Q: The target is an RNA-binding S4 domain-containing protein from Pseudomonadota: MNDDAETRIDKWLWAARFFKTRGLAKTAIDGGHVHINGTRAKPARCVHPGDTLDLTIGERKITLVVAGLSNTRGPAPVAQQLYAETPESLARAEAARAERRLGQPVRTGGRPTKRDRRAIHRFNEGADR

The starting nanobody, numbered sequentially along its chain, is: QVQLVESGGGLVQAGGSLRLSCAASGSISRNATWGWYRQAPGKQRELVAAIYSRGKTNYADSVKGRFTISRDNAKNTVYLQMNSLKPGDTAVYYCNLFWFSRGTRYDYWGQGTQVTVSS

Structure prediction before any mutation:
């Protein structure tokens, strides 16, 4: 298979549904809210499978590994297959949800999502299920 | 379609080494990721090592420093060199190859090869 397509990080963030538009993704990148492999990203930087992204979206800090490339924006379940959130990032999110539950009615905030089960470095926990 | 053929499994004493191989037939994407997974009886399948399209690697903490994933793109083959084997490494090892194209995940698995590490 000859697959020489490239995906720019602004388009990838839109395709993966972290931002509703490429313009919003570009704004977040220009604002320093997106790092790739530890380096502040520029909108035209290309991403590749295995790259680590650090995203700040609102008050949330998300660390993920790029699992696949896409130049199109599909539905949420498909978009979630494009990346794998790191265990540390997931633990941070779960701890934050657990603290909220102590002060509010209980929710099942620590349960793994379909995204968690489809992540490449977490495949053995959920991808076959 | 792509088929994966694994080889190199077997019985080895603790402290020994094995080299697993997995060859893919058919056309694969340049953006493909290779992985080695393992599943011990009664446990969930876990990622052991991955090598991404640009050569970056990732390892489970339990094998880091002992196992090395590598590939030969000309032969469409991935390898897992397993050194300093421990009884806890006993499992069926599976080769995995995947990529995305137009939003679709193409995902292929080998049938697995048994690795048994005796004490």

A: All structures and binding outcomes here are computed predictions, not measurements.

Q: What does K56Y/R105L do?

A: Computed binding goes down. In CDR2, Lys56 hydrogen-bonds to the target's Thr52 and Gly50 backbone, while Arg105 in CDR3 only grazes the target. The candidate has no reliable pose, so I can only infer that tyrosine replaces lysine's long, flexible donor poorly.

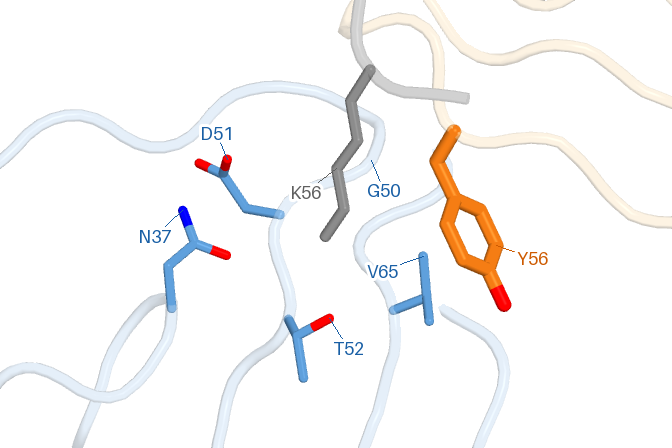
K56Y near target Gly50 and Thr52, with the old side chain gray, the new one orange and target residues blue. The close-ups each come from a single predicted structure, whose polar contacts are dashed; the text counts only contacts that most of the models share.

Q: How does S29G/K56L/F100Y fare?

A: It is predicted to bind more weakly, and its placement is uncertain. Glycine in CDR1 lacks the hydroxyl Ser29 could offer target Asp3, and leucine cannot make Lys56's side-chain hydrogen bonds. Tyrosine adds a hydroxyl to Phe100, the CDR3 ring lying against target Gly68, Gln81 and Leu82. Any of these could be responsible.

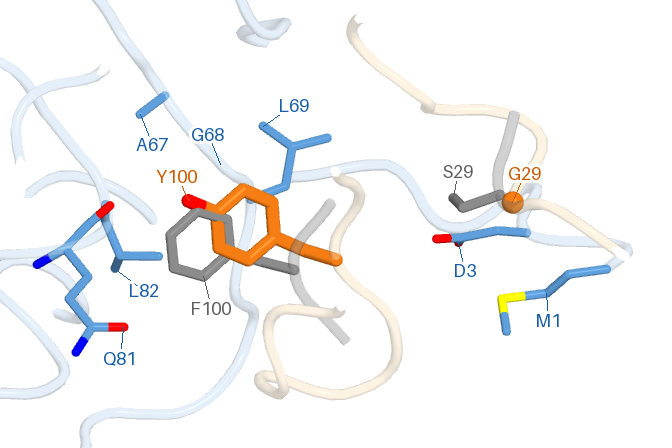
F100Y and S29G overlaid on the baseline pose, with target Asp3, Gly68, Gln81 and Leu82.

Q: And F98Y/F100L/R105A, all in CDR3?

A: It underperforms in silico, with no dependable binding mode. Phe98 rests on target Ala67, a small nonpolar surface that may not suit a hydroxyl. Leucine keeps position 100 hydrophobic but gives up the broad ring, and alanine removes Arg105's reach.

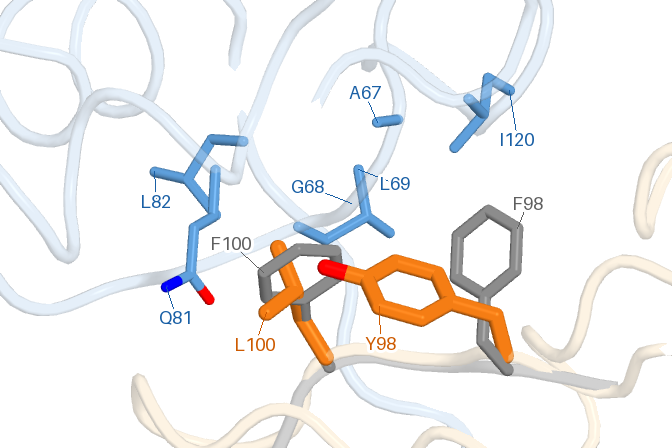
F100L and F98Y overlaid on the baseline pose, with target Ala67, Gly68, Gln81 and Leu82.

Q: What about N31Y/Y52F?

A: Computed binding stays about the same. The pose shifts, and in CDR1, Tyr31 sits against target Asp4, where asparagine made only glancing contacts. In CDR2, Phe52 keeps tyrosine's contacts with target Pro49 and Gly50 and adds Val65. The extra packing brings no clear gain, so the starting design remains the baseline.

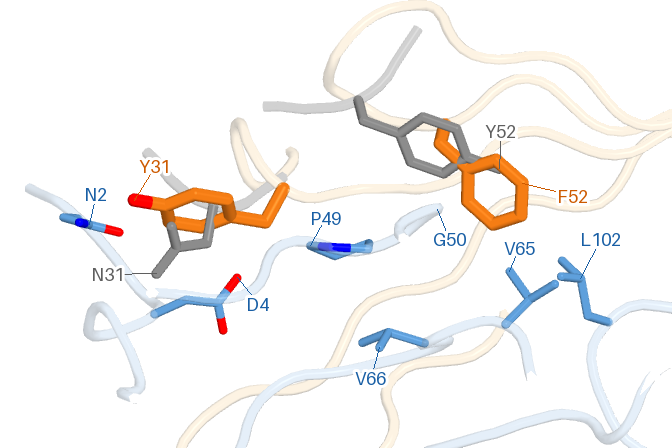
Y52F and N31Y with target Asp4, Pro49, Gly50 and Val65.

Q: What happens with S29P/F100E/D107S?

A: These mutations are expected to reduce affinity, and no clear pose emerges. Proline removes Ser29's hydroxyl and constrains CDR1, while glutamate brings a charge to the partly nonpolar patch around target Leu82. Asp107 in CDR3 had no stable contact to lose, which makes the other two likelier causes.

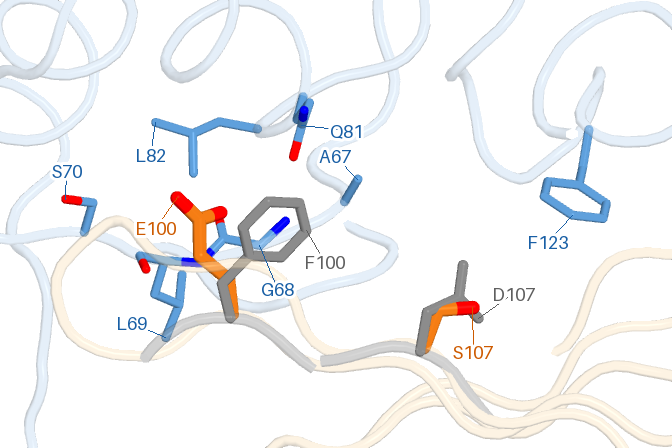
F100E and D107S overlaid on the baseline pose, with target Gly68, Gln81, Leu82 and Phe123.

Q: How about Y52F/S101R/R105K?

A: Computed binding goes up, and this becomes the baseline. Phe52 holds on to target Pro49 and Gly50 and also meets Phe123. Lys105 hydrogen-bonds to the backbone of that same Phe123, which arginine only brushed. Arg101 skims the target's N-terminus, where serine had no lasting contact. Y52F brought no gain alongside N31Y, so the CDR3 mutations may matter, though neither is isolated.

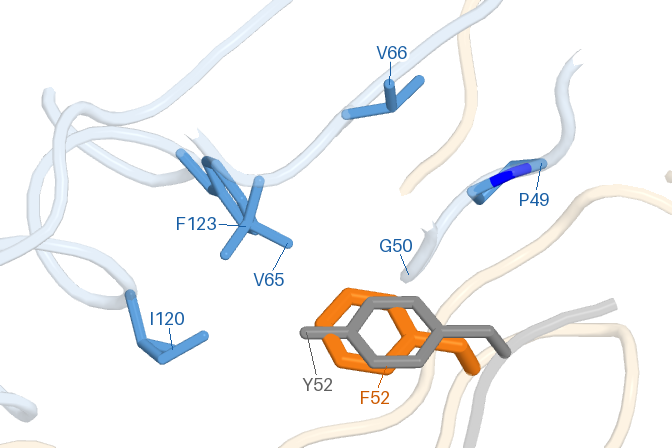
Y52F with target Pro49, Gly50 and Phe123.

Q: What does T33L/R54K do?

A: It is predicted to weaken binding sharply, leaving no trustworthy pose. Arg54 in CDR2 packs and hydrogen-bonds with target His48, and lysine keeps the charge without the flat guanidinium group. In CDR1, leucine might also crowd target Pro49 and Ala67, which Thr33 just reaches.

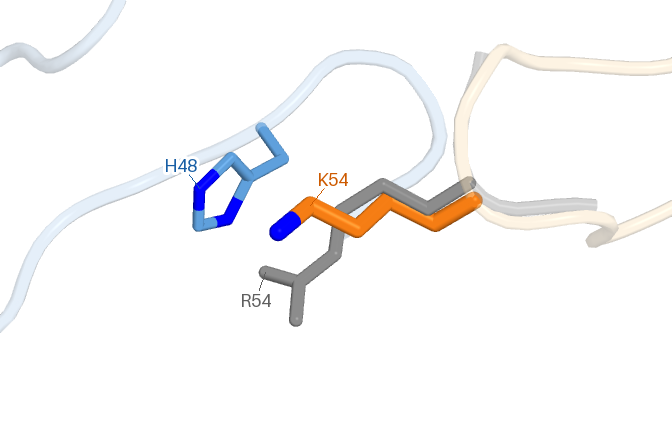
R54K overlaid on the baseline pose, with target His48.

Q: And F100Q/D107L?

A: Computed binding goes down steeply, and the model cannot place the nanobody reliably. Asp107 only grazes target Asn124 and Gly126. The likelier cost is trading Phe100's ring against target Gly68, Gln81 and Leu82 for a flexible, polar amide.

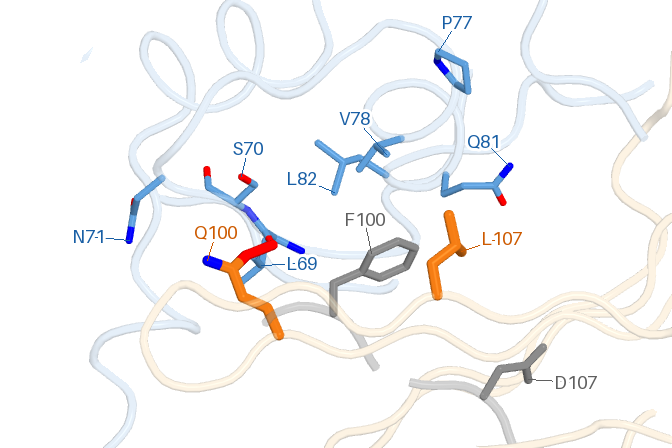
F100Q and D107L with target Leu69, Gln81 and Leu82.

Q: How does N31Y/N58L fare?

A: It outperforms the baseline in silico and replaces it. Tyr31 packs against target Asn2, where asparagine only skimmed nearby residues. In CDR2, Asn58 brushed target Ile120, and Leu58 has no persistent partner. The larger ring is a plausible contributor, but N31Y made no clear difference in its earlier pairing, so context may matter.

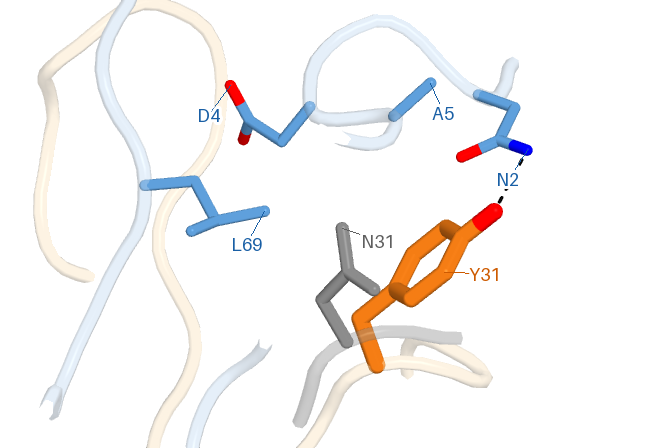
N31Y with target Asn2, Asp4, Ala5 and Leu69.

Q: What about S53A/G55N, both in CDR2?

A: This candidate is predicted to bind much more tightly and becomes the baseline. Neither old residue had a steady contact, and Asn55 still has none, but Ala53 now rests on target Pro49. The pose shifts: Phe52 leaves target Pro49 and Gly50 for Ala67 and Ala84, and Arg54 trades its hydrogen bond to target His48 for a salt bridge with Asp51. The gain probably reflects this reseating of the loop, which either mutation could promote.

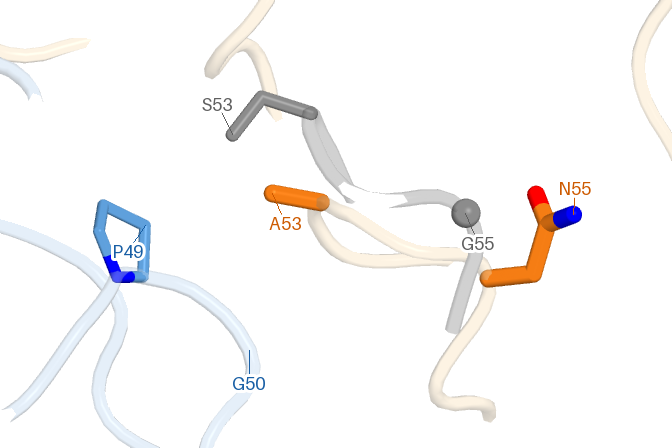
S53A and G55N with target Pro49 and Gly50.

Q: What happens with A53Y/R101K/K105N?

A: It is expected to reduce affinity greatly, and the pose becomes uncertain. Tyrosine may be too bulky for the spot where Ala53 meets target Pro49. Asparagine also shortens Lys105, which now lies against target Gln81, while Arg101 had only a faint contact with target Asp4.

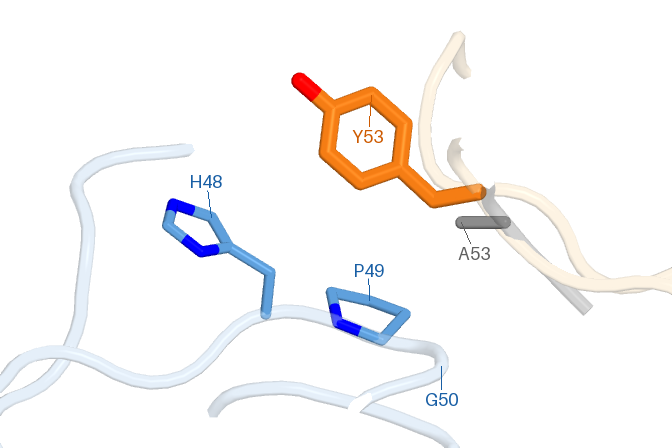
A53Y with target His48, Pro49 and Gly50.

Q: And K56L/L58H?

A: It underperforms badly in silico, without a settled pose. In the baseline, Lys56 lies along target Gly50 and Val65, and Leu58 covers Val65 and Thr86. Branched leucine and more polar histidine may fit this strand surface less well, though their effects cannot be separated.

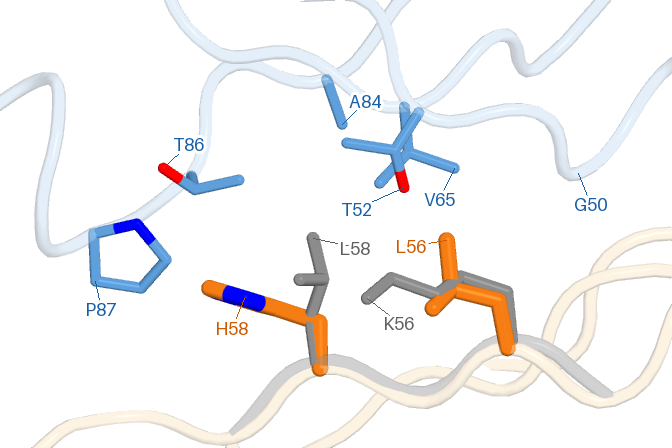
L58H and K56L overlaid on the baseline pose, with target Gly50, Val65 and Thr86.

Q: What does L58Q/Y59D do?

A: Computed binding goes down a long way. The pose shifts, and Gln58 gives up leucine's contacts with target Val65 and Thr86 to touch Pro87 and hydrogen-bond to the Ala84 backbone. Lys56 also leaves Val65, regaining its hydrogen bonds to target Gly50 and Thr52. Asp59, like tyrosine, only brushes Pro87. The added hydrogen bonds apparently cannot repay the lost nonpolar packing, though losing Tyr59 could also unsettle the nanobody itself.

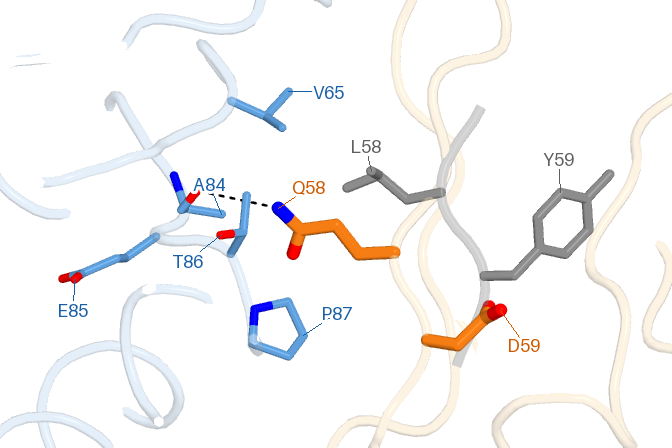
L58Q and Y59D with target Val65, Ala84, Thr86 and Pro87.

Q: How about Y31F/F100Y?

A: It is predicted to bind far more weakly, with no credible pose. One hydroxyl leaves Tyr31, which contacts target Asp4, Ala5 and Pro49. Another joins Phe100, set against target Ala67, Gly68, Gln81 and Leu82. Burying a polar group there could be costly, but neither mutation is tested alone.

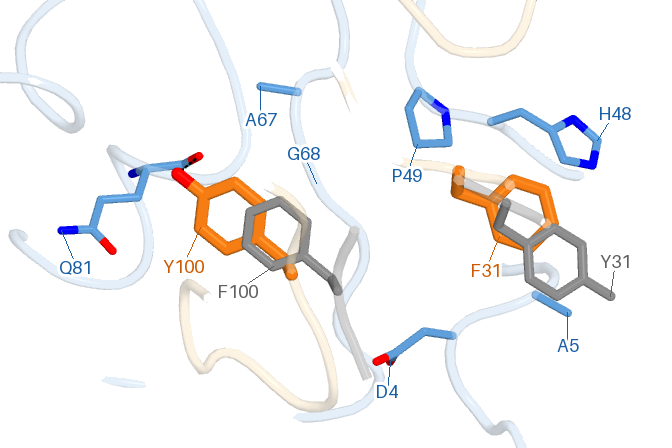
F100Y and Y31F with target Asp4, Pro49, Ala67, Gly68 and Gln81.

Q: How does Y31K/T33M fare?

A: It is predicted to weaken binding substantially. Lys31 forms a salt bridge with target Asp4 but loses the ring's packing on Asp4, Ala5 and Pro49. Met33 packs against target Pro49 and Ala67, more than threonine did, and Lys56 gains a hydrogen bond to target Thr52. These contacts do not readily explain the drop; perhaps the ring is worth more than the charge pair.

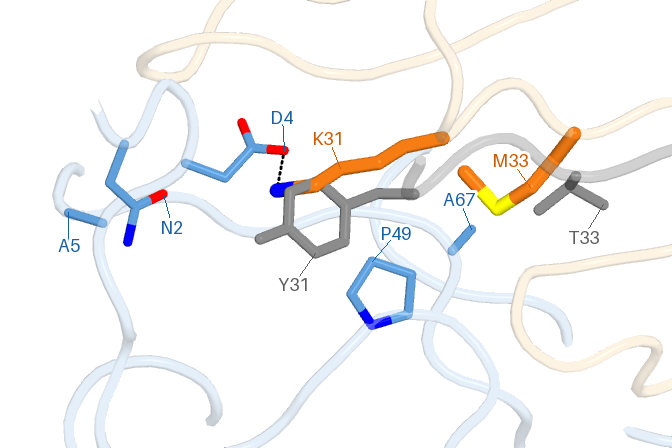
Y31K and T33M with target Asp4, Ala5, Pro49 and Ala67.

Q: Which design is best overall?

A: The one carrying N31Y/Y52F/S53A/G55N/N58L/S101R/R105K, predicted to bind far more tightly than the start, with a confidently modelled interface: QVQLVESGGGLVQAGGSLRLSCAASGSISRYATWGWYRQAPGKQRELVAAIFARNKTLYADSVKGRFTISRDNAKNTVYLQMNSLKPGDTAVYYCNLFWFRRGTKYDYWGQGTQVTVSS

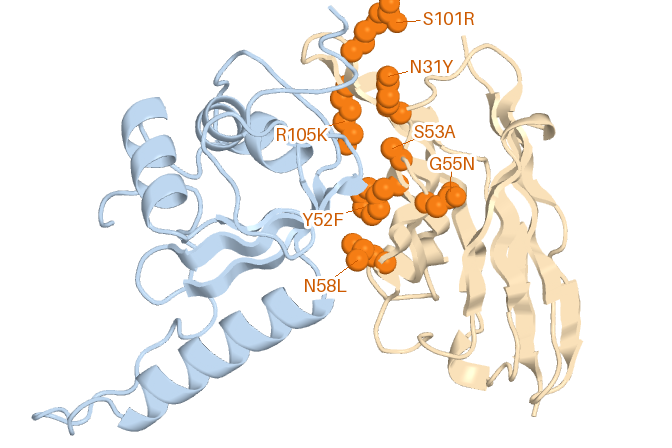
The final complex, with the target pale blue, the nanobody pale orange and side chains that differ from the start as orange spheres.

Q: What does this target want from a binder?

A: The predictions favor nonpolar cover for the target's Val65, Ala67 and their neighbors, supplied by the nanobody's Phe52, Leu58, Phe98 and Phe100. They also favor Tyr31 and a small Ala53 beside target Pro49, and long lysines at 56 and 105 against target Gly50 and Gln81. Arg54 and framework Lys64 pair with target Asp51 and Glu88, although the nanobody's Asp61 sits unfavorably near Glu88. The Arg102 backbone adds a hydrogen bond to target Asp4.

Mutations always come in groups, so single-position lessons are inferences. With that caution, the predictions argue against replacing Phe100 or Lys56, adding bulk at 33 or 53, and trading packing at 31 or 58 for polar contacts.